# Reshaping a nanobody interface against a DUF5655 protein

The starting design is a 120-residue nanobody (VHH) that rests all three CDR loops against its target, a DUF5655 domain-containing protein from Actinomycetota. Every structure here is modeled, and every binding outcome is a prediction drawn from that model rather than a measurement.

Target sequence: MDRWTVEDALEDSRCGLAVHEAVLAALRTAGPVEVHPTRTQVAYRRRRAFAWLWWPGRWLRHPTADVVLTVSLGRVDDSPRWKEVVHPTRLHWVHHLEVSTAADVDAQVAAWLREAYDRAG

Starting nanobody: EVQLAESGGGLVEPGGSLRLSCAASGRTSGIFIMGWGRQAPGKQRELVATISRAGFTDYVDSVKGRFTISRDNAKNTVYLQMNSLKPEDTAVYYCNAVYLDSRLRMLESWGQGTQVTVSS

A model of the two together, with the target as the first chain:
């Protein structure tokens, strides 16, 4: 069984645990979500993972944000809030959002999370 | 999977320069961070330079101003230009990539390494 906790994945961040709670709150009305922490990230899943929360300081010496929330959509969203968009597979565009506080998980982010959630079911 | 192949290491005098190259192959469309780490004898591996797919760079303080990371996304290749080399830069240099695979798992790959020796 999984021996990693959400705390293990995010303990080096300042706000990662609070952001994690905000993500769960944003998804509360969407339905059941599985939370799968690893050593390096927290994955949010239905039949597959659709969002991830991770600490960029593991790979960057001077990260510009405390944590990154990555959201898989079936389209490119052109909001200027996305730091980067990556197209790992034909049907998935993953969008990296830099997050500095839990308040950054606002209504717009909740809508993106809900879109990703609905598509993952 | 992503496979990484380094080249460009060698022996150089202090004050000299080297350029390292790293070619990524496999499922490279999901790569969002590439970088270089190094491991000196008896020490732990440390990341020294990283670059995002969009071109944002980051360096450890000890190499800032001397090393420049760049990438060619069309070739899936990252470069490390190392100038003003010091004996302290002697290490095996490893290419690094962080990526999402076809199942959207966040993974990390390291290359086999290339030796850089700054002789005294």
């Amino acid at each position: 069984m999984d021996r990693w906790t959400v705390e293990d994945a995010l303990e080096d961040s300042r706000c990662g645990l609070a952001v994690h709670e905000a993500v769960l709150a944003a998804l509360r009305t969407a339905g059941p979500v599985e939370v799968h922490p690893t050593r390096t990230q927290v994955a949010y899943r239905r039949r597959r993972a659709f969002a991830w929360l991770w600490w960029p300081g593991r790979w960057l010496r001077h990260p510009t944000a405390d944590v990154v929330l990555t959201v898989s959509l079936g389209r490119v969203d052109d909001s200027p809030r996305w730091k980067e968009v990556v197209h790992p597979t034909r049907l998935h565009w993953v969008h990296h959002l830099e997050v500095s506080t839990a308040a950054d998980v606002d209504a717009q982010v909740a809508a993106w999370l809900r879109e990703a959630y609905d598509r993952a079911g | 999977e992503v496979q990484l192949a380094e080249s460009g290491g060698g022996l150089v005098e202090p004050g000299g320069s080297l350029r390292l190259s790293c070619a990524a192959s496999g499922r490279t469309s999901g790569i969002f961070i590439m970088g270089w780490g190094r491991q000196a004898p008896g020490k732990q591996r440390e990341l020294v330079a990283t670059i995002s797919r969009a071109g944002f760079t980051d360096y450890v303080d000890s190499v800032k101003g001397r090393f420049t990371i760049s990438r060619d996304n069309a070739k899936n290749t990252v470069y490390l230009q190392m100038n003003s080399l010091k004996p302290e830069d002697t290490a095996v240099y490893y290419c690094n990539a962080v990526y999402l695979d076809s199942r959207l798992r966040m993974l990390e790959s390291w290359g086999q390494g290339t030796q850089v020796t700054v002789s005294s």

Numbering is sequential along each chain. In CDR1, binder S29 hydrogen-bonds to the backbone of target P88, and binder F32 lies against target W54 and H96. CDR2 forms hydrogen bonds with target E84, R61 and H62. CDR3 is largely hydrophobic at the interface, spreading binder V98, L100, L104 and M106 over a surface that includes target W52, W54, W59, P88 and V94.

Each variant is compared with the parent sequence, meaning the best design so far.

## 1. V98->L

What happens when this CDR3 valine becomes leucine?

Predicted affinity rises, and the change is kept. Valine touches target W59, while the longer leucine reaches both W59 and W54. Binder F32 also gains target V86 and V94, and binder I33 gains target W54. The extra carbon probably improves the hydrophobic fit against the tryptophans.

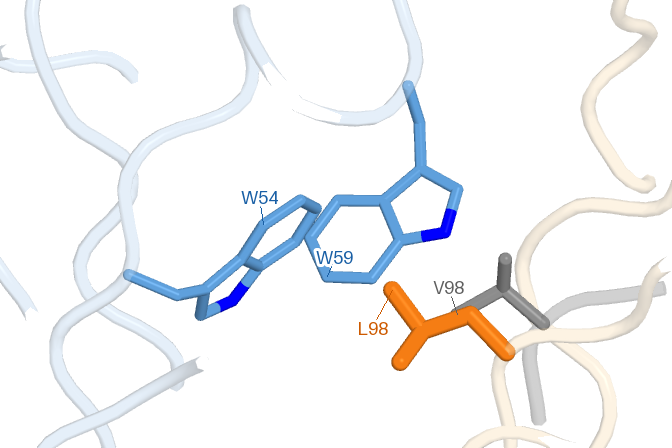
V98->L, with the old side chain in gray, the new one in orange, and target W54 and W59 in blue. These views use one predicted model apiece and draw its polar contacts as dashes; the text goes by what most predictions agree on, which may be fewer bonds.

## 2. A54->T

How does threonine fare in place of this CDR2 alanine?

Predicted affinity is lower, so alanine stays. Both residues rest against target E84 and bond to it through their backbone, but binder F56 loses contact with target K83. Threonine's branched side chain may nudge the loop without adding a bond of its own.

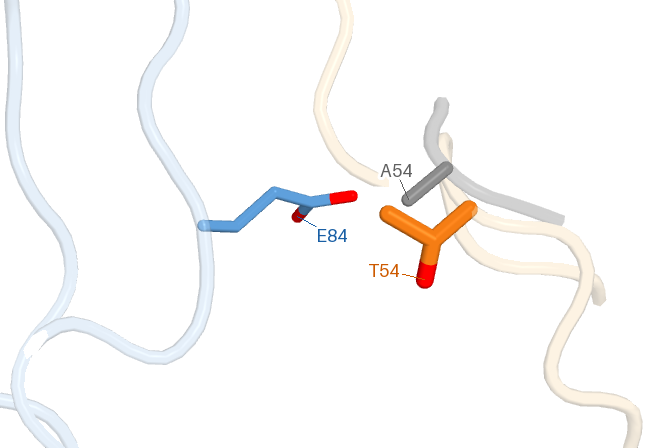
A54->T beside target E84.

## 3. L104->F

What does an aromatic ring do at this CDR3 position?

Predicted affinity is about the same, and the parent sequence stands. Phenylalanine meets target R48, W52 and H92 just as leucine does, but the backbone hydrogen bond to W52 disappears. The extra bulk appears to be tolerated without offering a net benefit.

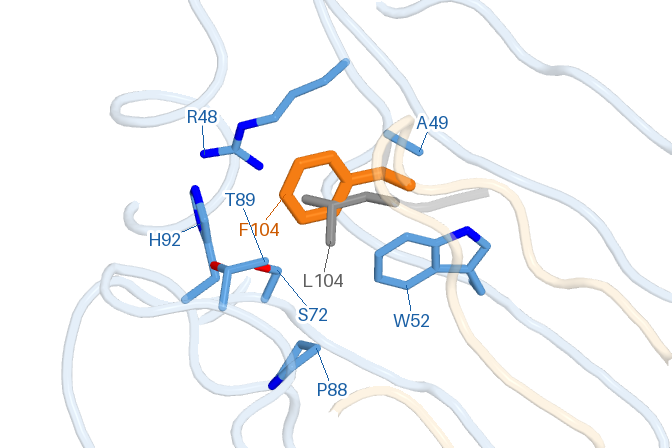
L104->F among target R48, A49, W52, S72, P88, T89 and H92.

## 4. T50->N

Does it matter if this CDR2 threonine becomes asparagine?

The change is predicted to weaken binding and is dropped. Either side chain hydrogen-bonds to the backbone of target W59, so the local contact does not explain the result. Binder I33 does lose target W54, which could reflect a shift in nearby packing.

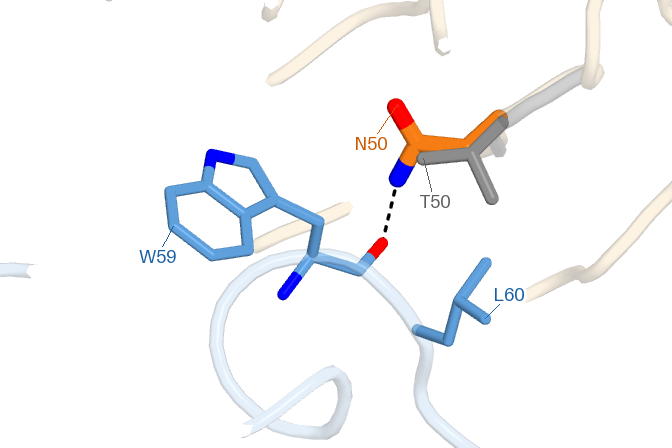
T50->N near target W59 and L60.

## 5. T50->W and R53->Y

What follows from putting two aromatic residues into CDR2?

Predicted affinity falls, and neither is kept. Binder W50 trades the hydrogen bond to the target W59 backbone for contact with target L60. Binder R53 only grazes target E84 and V86, whereas tyrosine lies against V86 and bonds to E84 through its backbone. However, binder D58 loses its hydrogen bonds to the backbone of target R61 and H62. That loss may outweigh the gains, though neither change is isolated.

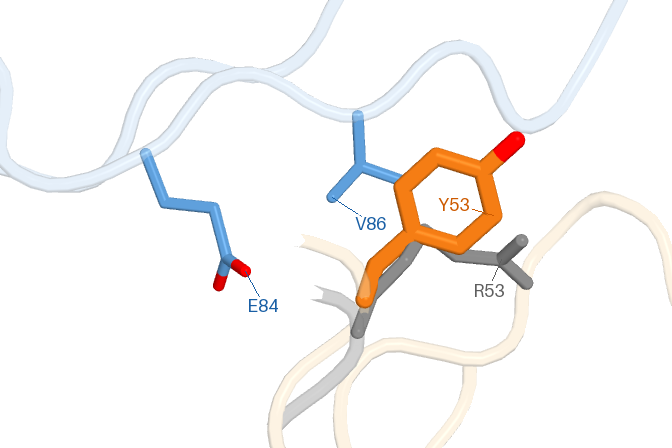
R53->Y with target E84 and V86.

## 6. S29->D and G30->H

How does CDR1 respond to aspartate and histidine side by side?

Predicted affinity is far lower, and the pair is discarded. In the parent sequence, binder S29 bonds to the target P88 backbone, while binder G30 skims target V86 and P88. The variant cannot be placed reliably on the target, so its contacts are unknown. Added charge, added bulk or the loss of glycine's flexibility could each be responsible.

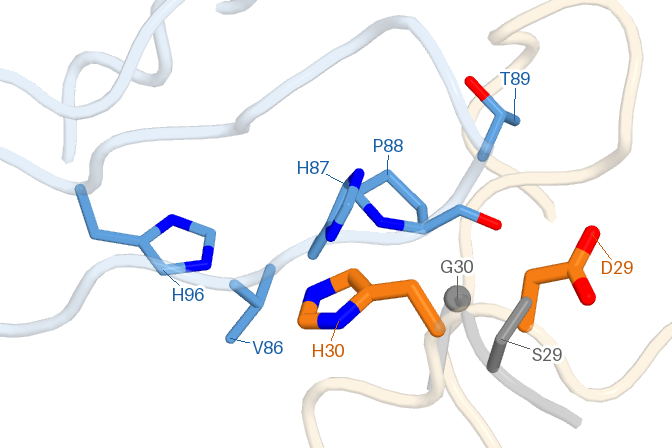
S29->D and G30->H with target V86, H87, P88, T89 and H96.

## 7. M106->P

What if proline replaces this CDR3 methionine?

Predicted affinity falls sharply, so methionine remains. It lies across target Q41, W52 and W54, with a backbone hydrogen bond to Q41. The proline variant gives no trustworthy binding geometry. Proline has less reach, lacks a backbone NH and restricts the chain, any of which might disrupt this arrangement.

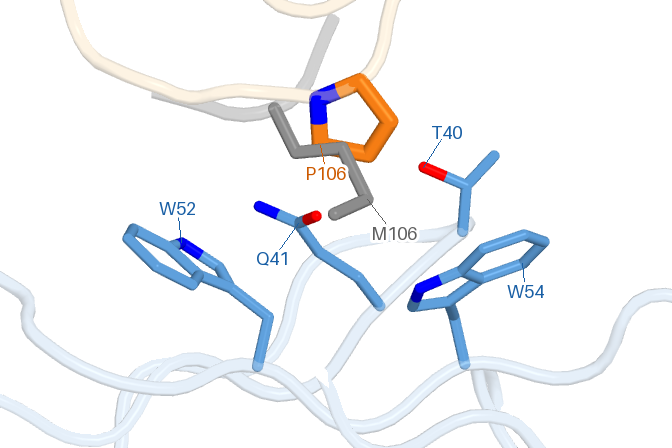
M106->P with target T40, Q41, W52 and W54.

## 8. T50->W and L98->M

How does tryptophan in CDR2 combine with methionine in CDR3?

The pair is predicted to weaken binding greatly and is set aside. Binder T50 normally bonds to the target W59 backbone, and binder L98 touches target W54 and W59. The new complex is too uncertain to interpret. Every variant that replaces T50 fares worse, suggesting that threonine suits the site, but the methionine's share is unknown.

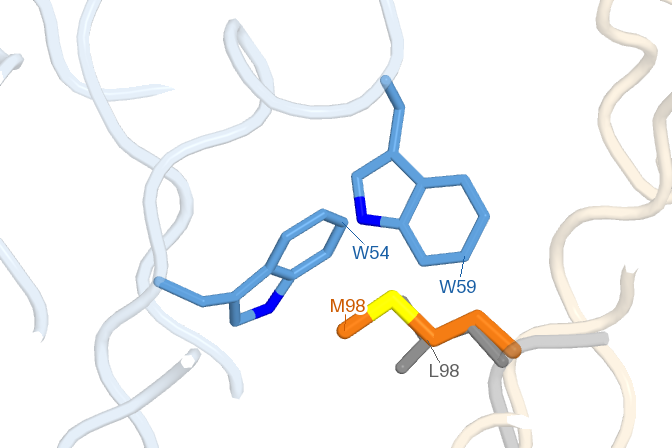
L98->M beside target W54 and W59.

## 9. L100->F

What comes of exchanging this CDR3 leucine for phenylalanine?

Predicted affinity is much higher, and this variant becomes the parent sequence. The ring retains leucine's contacts with target W52, P88 and V94 and extends to T70 and H96 on the target's strands. It probably fills this patch more completely. The gain comes even though binder F32 loses target V86 and V94, and binder I33 loses target W54.

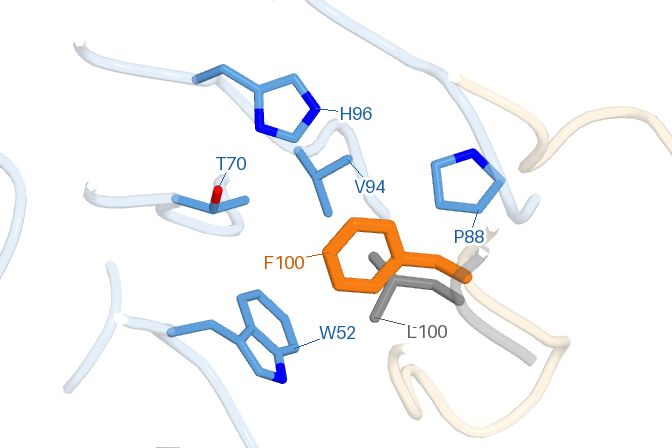
L100->F among target W52, T70, P88, V94 and H96.

## 10. F100->M and L104->I

What is the effect of methionine and isoleucine at these CDR3 sites?

Predicted affinity falls steeply, and both are rejected. Binder M100 keeps target W52, P88 and V94 but gives up T70 and H96. Binder I104 touches target W52 and H92, as leucine does. New contacts from binder L98 to target W54 and binder M106 to target W52 do not compensate. Losing the ring is the likelier cause, although the pairing leaves that unproven.

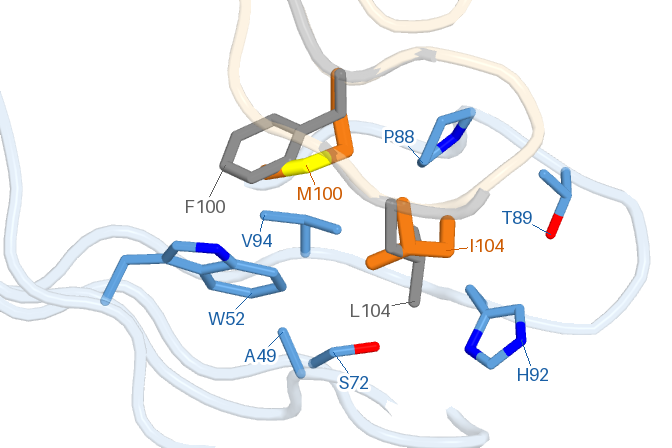
F100->M and L104->I with target A49, W52, S72, P88, T89, H92 and V94.

## 11. R105->E

What does reversing this CDR3 charge do?

It leaves predicted affinity essentially unchanged and is not carried forward. Arginine has no consistent partner on the target, while glutamate forms a salt bridge with target R45. The attraction may only just repay the cost of drawing charged groups away from water.

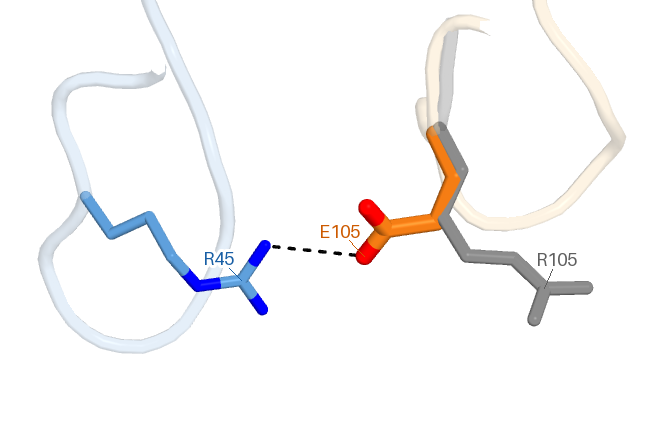
R105->E with target R45.

## 12. D101->S

How does serine compare with this CDR3 aspartate?

Predicted affinity holds roughly steady, so aspartate stays. Both residues merely brush target P88 and T89. The position seems too peripheral for this loss of charge to matter much.

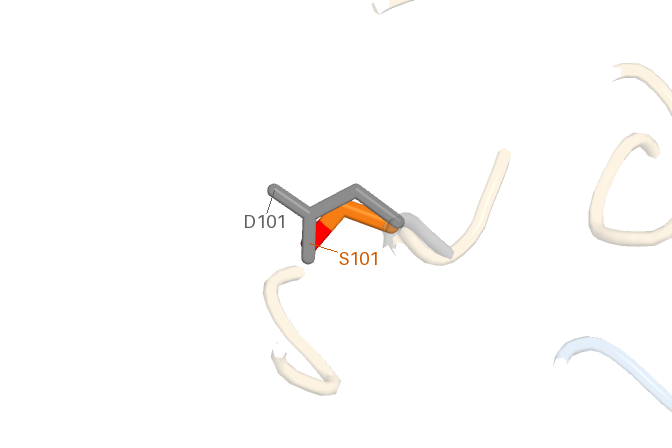
D101->S, with no target residue close enough to be drawn.

## 13. S102->T and M106->L

What do two conservative CDR3 changes do together?

They are predicted to weaken binding substantially, and neither is adopted. Serine and threonine alike sit at the fringe of target T89. Binder M106, however, spans target Q41, W54 and W59, and leucine retains only W54. Binder E108 also loses packing against target W59, as binder D58 does against target L60. Gains at binder F32 and L104 do not make up the difference. Methionine's long, unbranched chain looks important, though its replacement is not tested alone here.

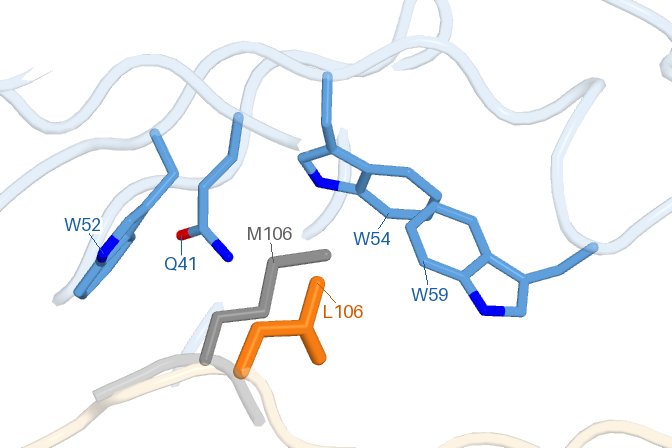
M106->L with target Q41, W52, W54 and W59.

## 14. S29->T and G30->A

What if each of these CDR1 residues gains a methyl group?

Predicted affinity is much lower, and the parent sequence stands. Binder T29 lacks serine's hydrogen bond to the target P88 backbone and only grazes target V86 and H87. Binder A30 and L104 gain contact with target P88, and L104 regains its backbone bond to target W52, to no net advantage. Together with variant 6, this suggests a preference for the small serine-glycine pair, without showing which member matters more.

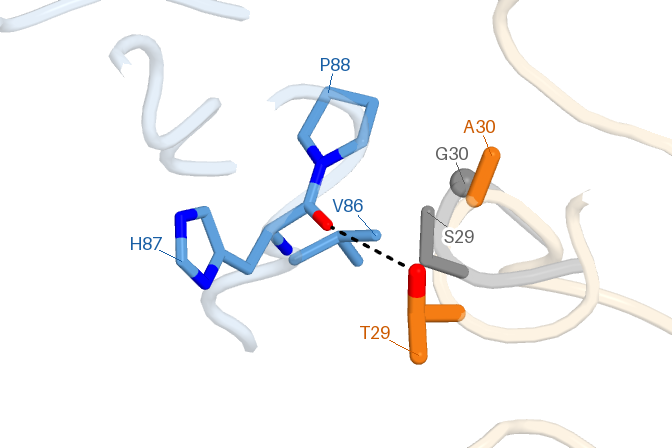
S29->T and G30->A near target V86, H87 and P88.

## 15. R53->L and A54->S

How do leucine and serine fare at these neighboring CDR2 positions?

The pair is predicted to strengthen binding, and both enter the parent sequence. The backbone hydrogen bonds to target E84 persist. Binder L53 now rests against target E84 and V86, while binder S54 adds a side-chain hydrogen bond to that glutamate, which threonine did not make in variant 2. Binder F32 regains target V86, although binder F56 loses target K83. The new packing and the hydroxyl may both contribute.

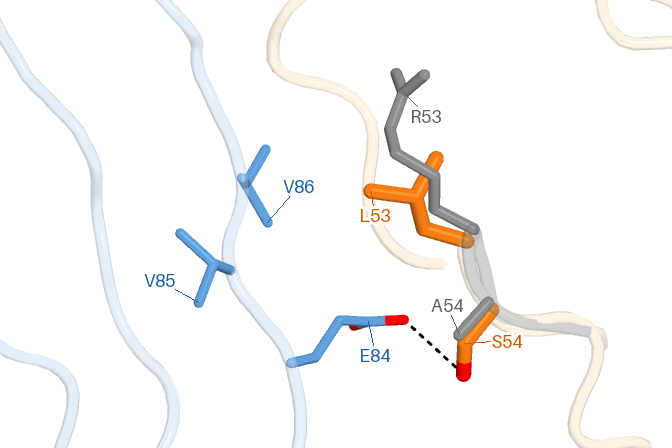
R53->L and A54->S along target E84, V85 and V86.

## 16. F100->Y

What happens when this CDR3 ring acquires a hydroxyl?

Predicted affinity falls, so phenylalanine is retained. Tyrosine hydrogen-bonds to target T70 and H96 and reaches target V86, but leaves target W52. In CDR2, binder L53 and S54 lose their hydrogen bonds to target E84. Accommodating the hydroxyl may shift the nanobody, so that bonds gained in one loop cost bonds in another.

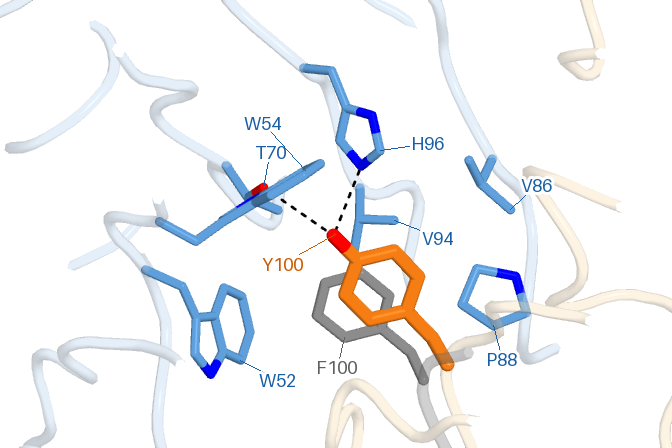
F100->Y among target W52, W54, T70, V86, P88, V94 and H96.

## 17. Y59->L and D101->Q

What results from leucine in CDR2 together with glutamine in CDR3?

Predicted affinity is lower, and both changes are dropped. Binder Y59 bonds through its backbone to target H62, which leucine scarcely reaches. Binder Q101 loses even aspartate's faint contact with target P88 and T89. Binder L47 and L98 gain packing, but binder M106 loses target W59. The lost H62 bond is a plausible cause, since a side chain can influence where its backbone sits, but the two changes cannot be separated.

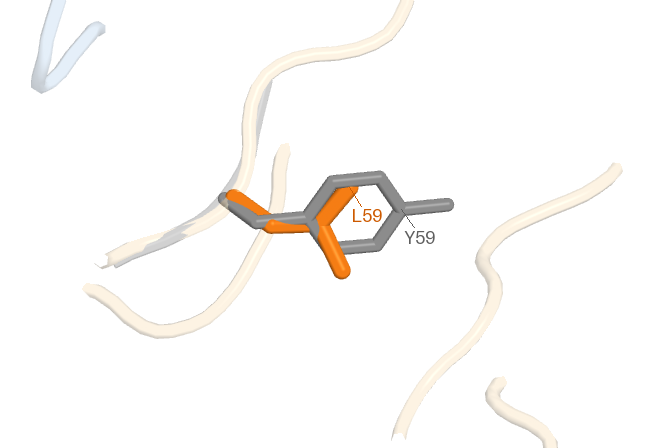
Y59->L, with no target residue near enough to be drawn.

## What this target wants from a binder

The best design is variant 15, which carries R53->L, A54->S, V98->L and L100->F. Its predicted affinity is far higher than that of the starting design, and its interface is modeled with confidence.

Final nanobody: EVQLAESGGGLVEPGGSLRLSCAASGRTSGIFIMGWGRQAPGKQRELVATISLSGFTDYVDSVKGRFTISRDNAKNTVYLQMNSLKPEDTAVYYCNALYFDSRLRMLESWGQGTQVTVSS

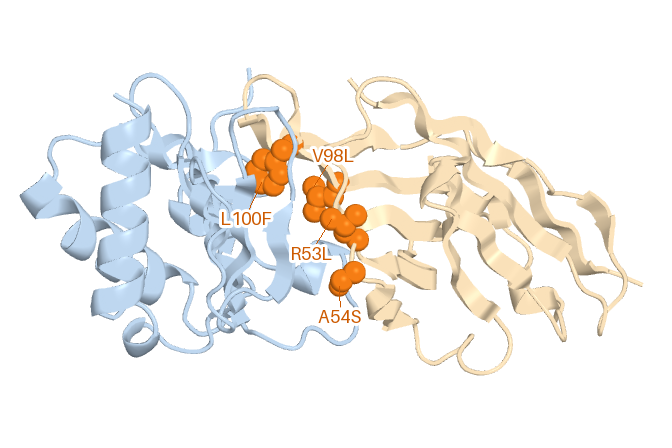
The final complex, with the target in pale blue, the binder in pale orange, and side chains that differ from the start as orange spheres.

The predictions favor a hydrophobic CDR3 fitted to the target's tryptophan-rich face. Binder position 100 does best with phenylalanine, which spans target W52, T70, P88, V94 and H96. Leucine is preferred to valine at binder position 98, beside target W59, and methionine at 106 reaches across target Q41, W54 and W59. Position 104 accepts leucine or phenylalanine.

Around that core, the predictions favor compact hydrogen-bonding residues. These are binder S29, next to G30, for the target P88 backbone, binder T50 near target W59, and binder S54, paired with hydrophobic L53, for target E84. The bonds from binder D58 and Y59 to the target loop around H62 also appear worth preserving.

The predictions argue against enlarging binder positions 29 and 30 together, larger residues at 50, threonine at 54, tyrosine at 100 and proline at 106, and probably leucine at 59 or 106. The single charge changes at 101 and 105 offer no clear gain. A new hydrogen bond or salt bridge does not by itself raise predicted affinity, so each should be weighed against what the rest of the interface gives up.